Interviewer: How does a small helical binder cover an exposed patch of aromatic rings while accommodating the polar groups around it? Here the patch belongs to a DUF1905 domain-containing protein from the Patescibacteria group.

Target: MKVFAIHGKVWKYEGPAGWYFVYVDKKISEKLREEKSAKRVAWGYIQIRAKVGKTSWDTTVFPTKEGPYLLAIKASVRKKEGIDEGDTVRVACTLL

Starting minibinder, our first baseline: GEISEEEEKKEIRALVENVFDNIDDDIEIAEALIKFMKENILFPSDKNFEEFVKALEEFVKEKKQ

Backbone model:
């Protein structure tokens, strides 16, 4: 698997900075964990190129203790694409 | 494959940089970021988490200069 899509609801982690995330669904997360061709950093955190709307950026998806990976959507991307808490987004992802 | 300690430190630093770039963190809130990472994100061991925290603190210190 070299490409995958995230369809998910953006949620805001309660904290001083206002961090925004979307989960990688469980089935995709299980496949990502086993994907040997993925470029990884540190302890196997997976590097991707993400695209939502017209905006692309390189980022890392983080494994959670519950299993699904997290994708953070940084402020510059949210501003360009009009993304806010509660929105459902489609993020096209390519393994780097 | 075994990597050197220098290569491991470099990868941990890169992870710290990726976290700050992608989570919209302000260096003034590093304590909240550490708490978030500890509670939610999978680290292979407590030692690896401590290494992450140390690298994060060094990154914050550099950025305040």

Designer: Every structure and binding effect we discuss is a computational prediction, with nothing measured. Mutations always refer to the binder.

Interviewer: Does a variant with E11D, N22Q and F36L outperform the baseline?

Designer: No, it is predicted to underperform badly, with no reliable pose. In the baseline, E11 and N22 in helix 1 hydrogen-bond to target A42 and T59, while F36 in helix 2 rests against target Y13, W19 and F21. Losing that ring may matter, but the mutations cannot be separated.

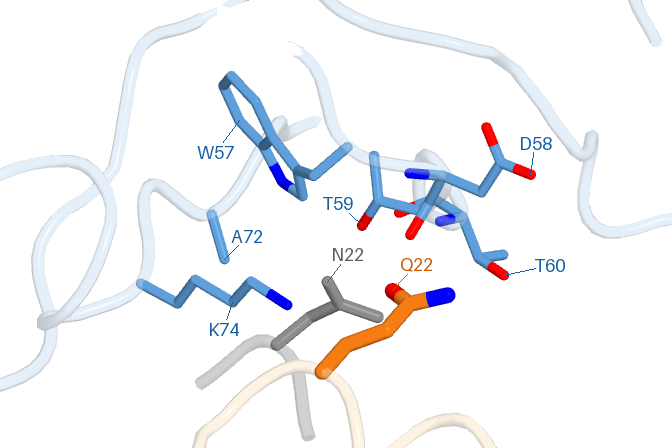
N22Q laid onto the earlier pose near target T59 and T60, with the old side chain gray, the new one orange and target residues blue. Throughout, dashed lines are the polar contacts of just the one model drawn; only those that persist from model to model count as bonds in the text.

Interviewer: Are I23V, K38E and I41P tolerated together?

Designer: No, much predicted affinity is lost, and placement becomes uncertain. I23 in helix 1 covers target W19 and F21, K38's backbone bonds to target K65, and loop residue I41 covers target Y45 and F62. Valine offers less bulk, and proline could distort the loop.

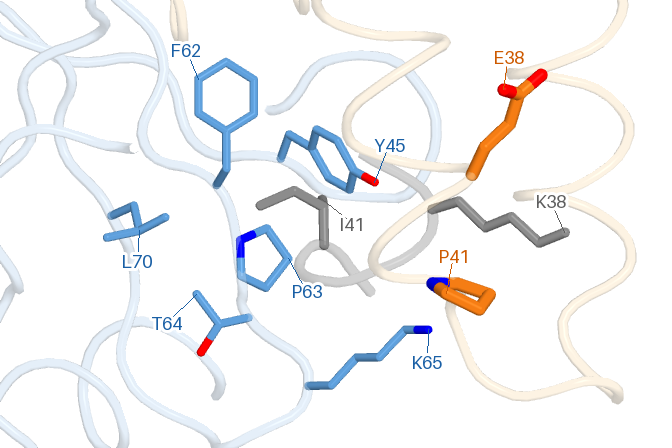
I41P and K38E laid onto the earlier pose near target Y45, F62 and K65.

Interviewer: Would you expect N22R, A32T and I41V to destabilise the complex?

Designer: No, computed stability stays about the same, although the pose shifts. R22 gives up target T59, T32 in helix 2 trades target P16 for Y13 and W19, and V41 retains isoleucine's partners. Binder F20 gains aromatic contacts, perhaps offsetting losses.

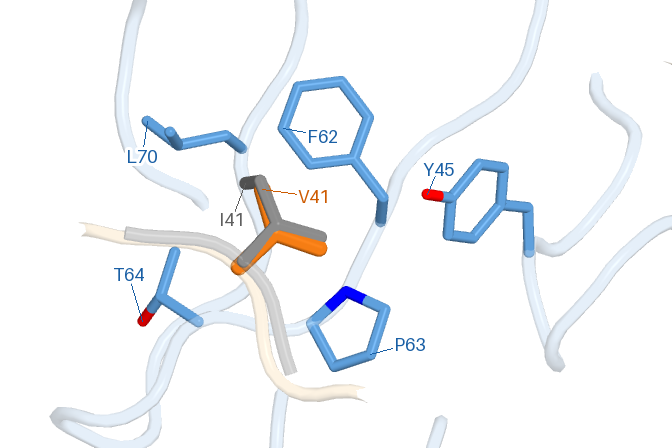
I41V beside target Y45 and F62.

Interviewer: If the baseline acquires I41S, which way does binding move?

Designer: Sharply downward in the prediction, leaving no dependable pose. Serine is probably too small and polar to cover target Y45 and F62 as the branched hydrocarbons do.

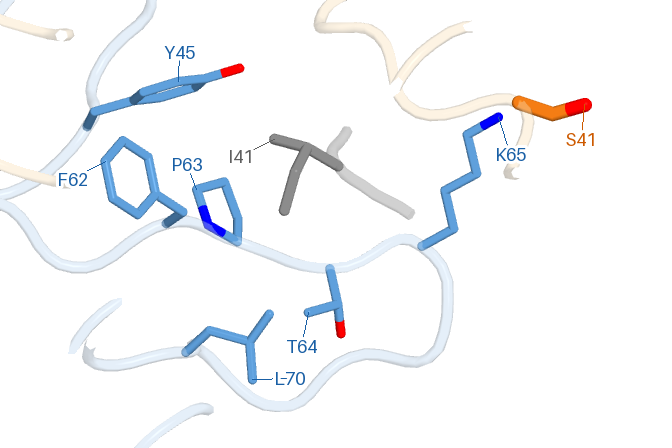
I41S laid onto the earlier pose near target Y45 and F62.

Interviewer: Does combining D21W, L33F and F52I beat the baseline?

Designer: No, predicted binding is weaker and the pose uncertain. Tryptophan cannot keep D21's salt bridge from helix 1 to target K74. The others reshape contacts with target tryptophans: L33 in helix 2 with W19, and F52 in helix 3 with W43. Any could contribute.

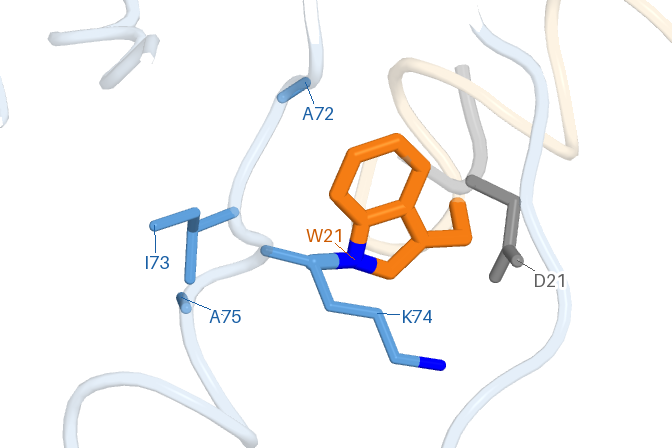
D21W near target K74 and A75.

Interviewer: Is D24E tolerated without loss of affinity?

Designer: Yes, predicted affinity even improves, so this becomes the baseline. Oddly, the loop aspartate engages target K74, A75 and R78, whereas the longer glutamate holds no consistent contact. Binder F20 settles against target W19, F21 and F62 while other helix 1 contacts lapse, so the benefit may be indirect.

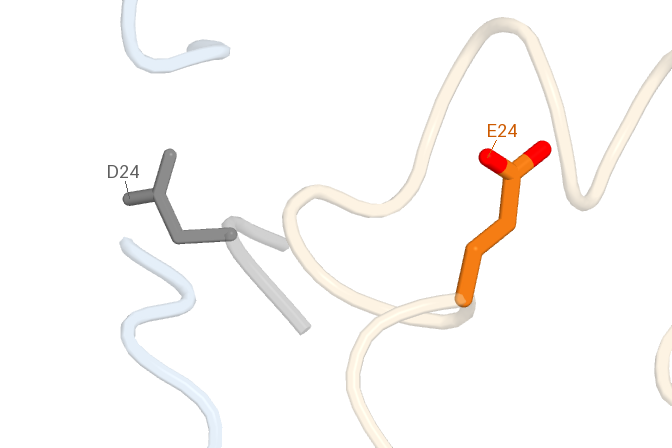
D24E with the old binder laid onto the new pose, and no target residue close enough to draw.

Interviewer: Would I41Y destabilise the complex?

Designer: Yes, severely, according to the prediction. Tyrosine hydrogen-bonds to the backbone of target W43 and Y45 and touches W43, F62 and P63, but loses isoleucine's packing against Y45. I infer that a compact hydrophobic fit matters more than added bonds.

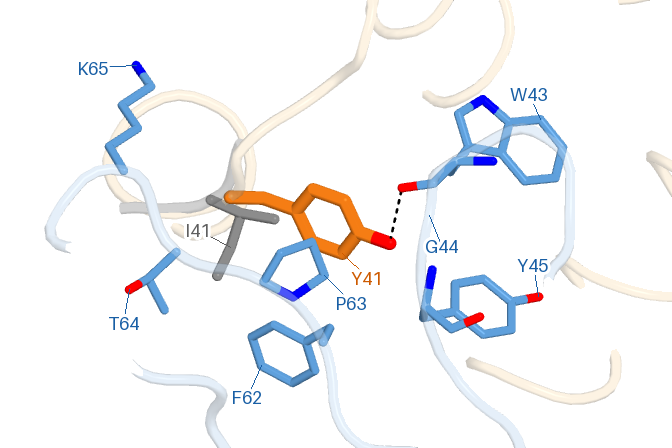
I41Y among target W43, Y45, F62 and P63.

Interviewer: Suppose I41Y comes with E8L and D25V. Where does binding go?

Designer: Downward in the model, though less steeply. L8 in helix 1 replaces a hydrogen bond to target W43 with nonpolar contact, and loop position 25 stays unengaged. Y41 again bonds to the target backbone, but now packs against neither Y45 nor F62.

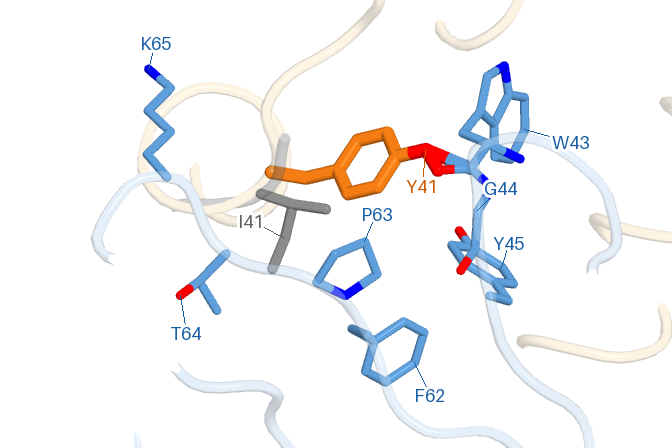
I41Y near target W43, G44 and P63.

Interviewer: Does A32S outperform the baseline?

Designer: No, it is predicted to underperform. Alanine lies against target W19, whereas serine meets P16 instead. Polarity alone is a doubtful explanation, since the earlier threonine variant holds level; threonine's methyl may help it reach the ring.

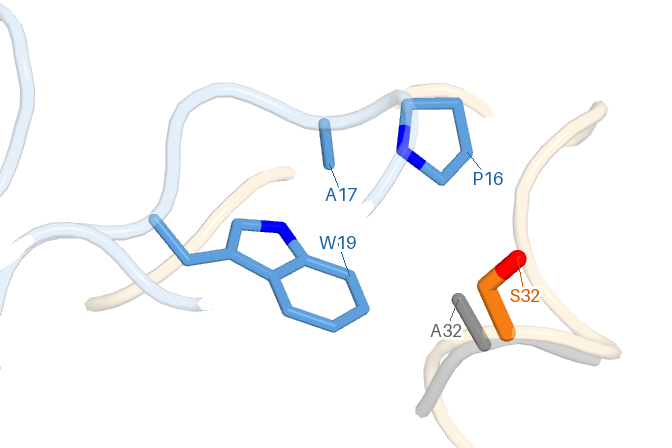
A32S near target P16 and W19.

Interviewer: Is F20L tolerated?

Designer: No, predicted affinity falls steeply, and no trustworthy pose emerges. In this baseline, F20 reaches from helix 1 across target W19, F21 and F62. Leucine, though hydrophobic, probably lacks the broad, flat face to span them.

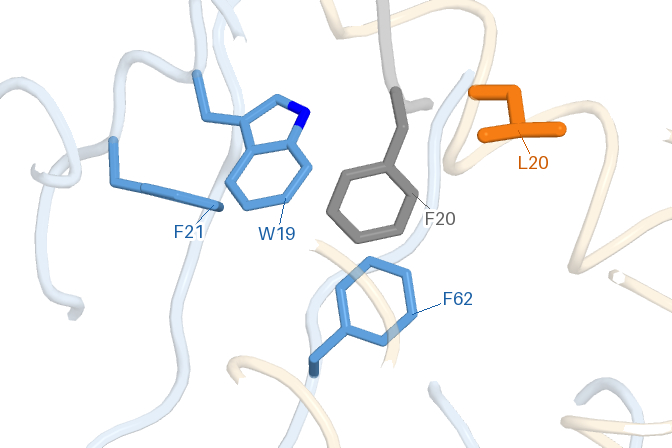
F20L near target W19, F21 and F62.

Interviewer: Would you expect K38D to destabilise the complex?

Designer: No, modelled stability is essentially unchanged, and the baseline keeps lysine. This helix 2 residue bonds to target K65 through its backbone both before and after, which plausibly explains why reversing the charge matters little.

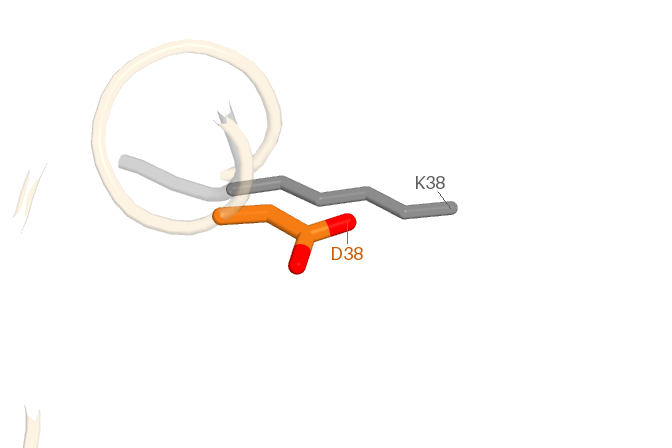
K38D, with no target residue close enough to draw.

Interviewer: Which direction would F36I move binding?

Designer: Far downward, by prediction, with no settled pose. F36 nestles among target Y13, W19, F21 and L70. Isoleucine lacks the ring and suits helices less well; the earlier leucine variant also points toward a need for aromatic bulk.

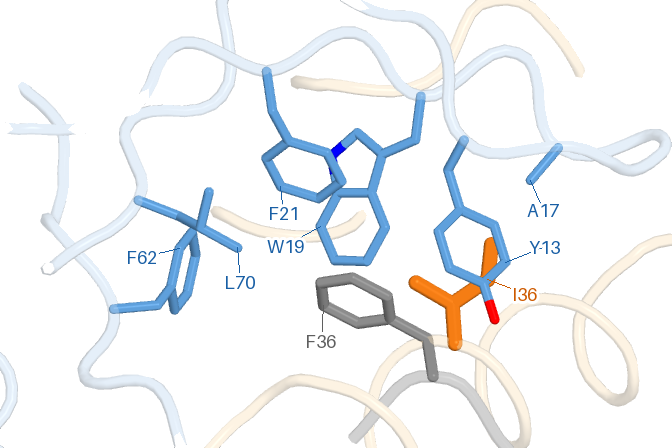
F36I near target Y13, W19, F21 and L70.

Interviewer: Does a variant with N22L, L33V and F43K do better than the baseline?

Designer: No, it is computed to do far worse and cannot be placed reliably. Leucine cannot make N22's side-chain hydrogen bonds, and that residue currently bonds to target A17's backbone. Valine shortens the reach toward target W19, and lysine replaces a loop ring lying against target W43. No single cause is isolated.

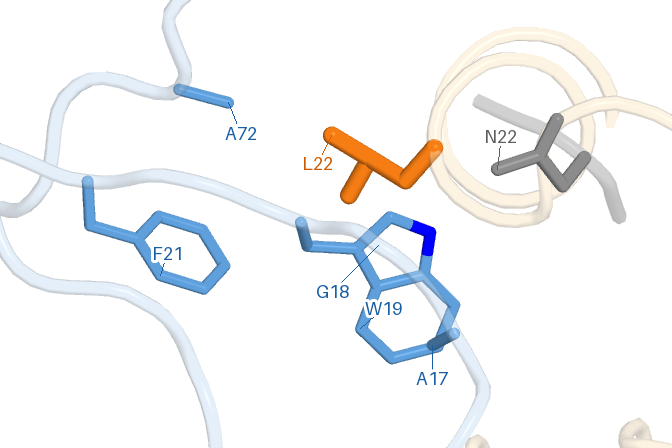
N22L laid onto the earlier pose near target A17 and W19.

Interviewer: Is L33I alone tolerated?

Designer: No, predicted affinity drops. Both isomers touch target W19, but binder F20 loses target F21 and F62. Branching nearer the backbone may disturb the neighbouring packing.

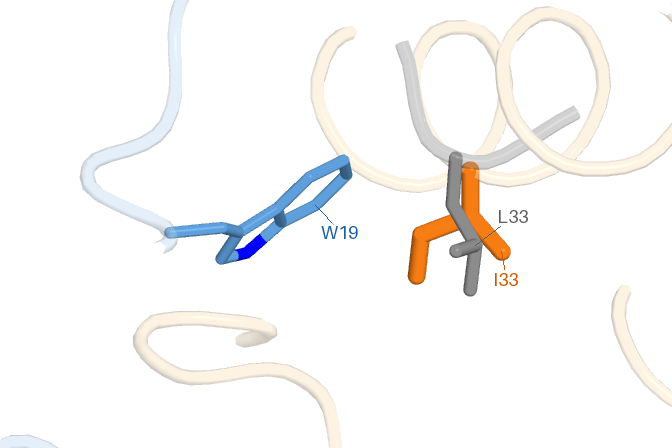
L33I beside target W19.

Interviewer: Would F20W, E28W and E51V destabilise the complex?

Designer: Yes, the predicted loss is large. W20 holds none of phenylalanine's aromatic partners, loop residue 28 leaves target P16, and residue 51 in helix 3 loses its faint touch on target W43. Tryptophan may be too bulky at 20, though it is not tested alone.

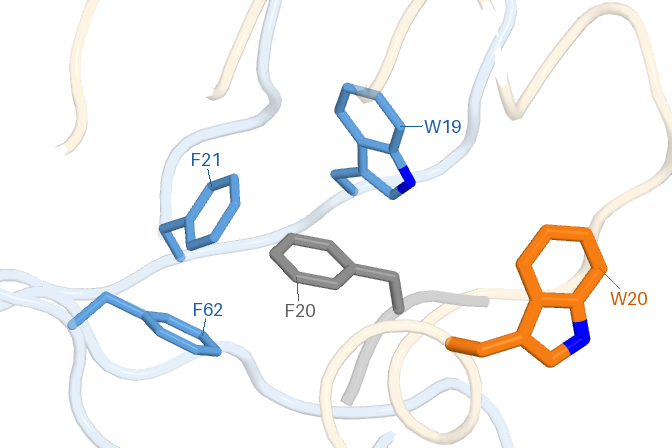
F20W with target W19, F21 and F62.

Interviewer: If the baseline acquires N22A, D25V and I29D, where does binding move?

Designer: Strongly upward in the prediction, making this the baseline. A22 exchanges its bond to target A17 for packing against F62. Previously unengaged, position 25 now puts valine against target W19, while loop residue D29 keeps target A17 but leaves P16. Binder F20 loses its aromatic contacts as I23 gains target F21. Hydrophobic cover seems to be rearranged, but credit belongs to the set, especially as D25V also appears in a weaker variant.

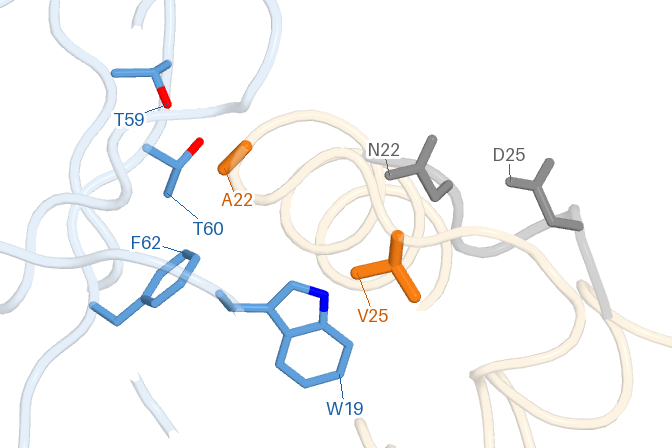
N22A and D25V near target W19 and F62, with the old binder laid onto the new pose.

Interviewer: Does L42K outperform the baseline?

Designer: No, they are predicted to perform alike, so leucine stays. Lysine in this loop loses contact with target T64 but preserves the packing and backbone hydrogen bond with P63, which seem to matter more than side-chain identity.

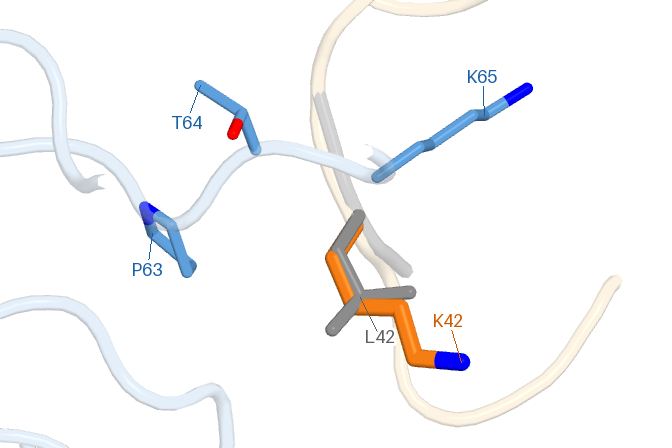
L42K beside target P63 and T64.

Interviewer: Are E11D, F43L and P44K tolerated together?

Designer: No, predicted affinity falls greatly. D11 turns a glancing contact into a hydrogen bond with target A42's backbone. In the loop, L43 still meets target W43, but K44 only grazes the ring that proline lies against. Losing aromatic surface and proline's rigidity may outweigh the new bond.

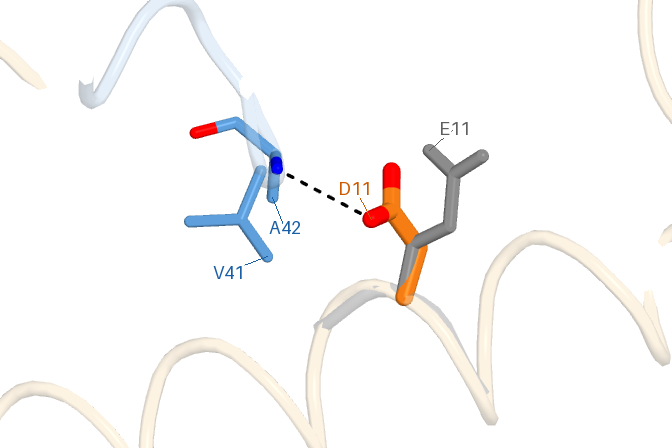
E11D beside target V41 and A42.

Interviewer: Which design comes out best overall?

Designer: The one carrying N22A, D24E, D25V and I29D. Its predicted binding is far better than the start's, and its interface is confidently modelled, with E24 now hydrogen-bonding to target A75 and S76.

Final sequence: GEISEEEEKKEIRALVENVFDAIEVDIEDAEALIKFMKENILFPSDKNFEEFVKALEEFVKEKKQ

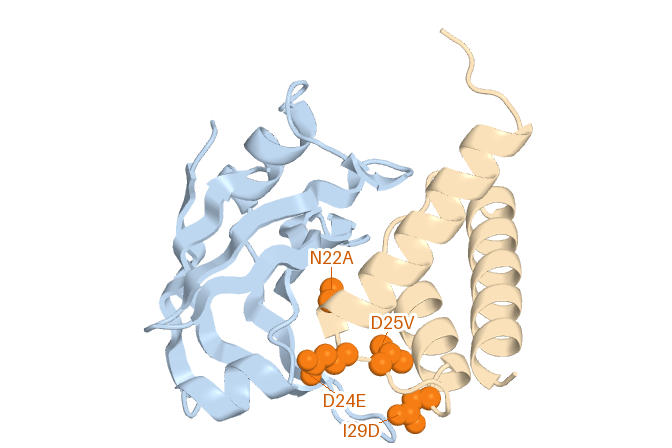
The whole final complex, with the target pale blue, the binder pale orange and side chains differing from the start as orange spheres.

Interviewer: So what does this target want from a binder?

Designer: The predictions favor closely fitted hydrophobic cover. Around target Y13, W19 and F21, that means phenylalanine at binder position 36 and leucine at 33, supported by I23, V25 and nearby A32. Target Y45 and F62 suit a branched hydrocarbon at 41, with binder V19 and A22 also covering F62. Target W43 is enclosed by binder I12, L15, F43, P44 and F52, although none of these is tested alone.

At the polar edge, the favored design places acidic D21 and E24 near target K74. Binder positions 38 and 42 bond through their backbones and accept the charged replacements tried.

The predictions argue against serine or tyrosine at 41, isoleucine at 33 or 36, and serine at 32. F20 is worth keeping too, although its importance shows only in an earlier pose. Extra hydrogen bonds do not appear to repay a poorer fit against the target's rings.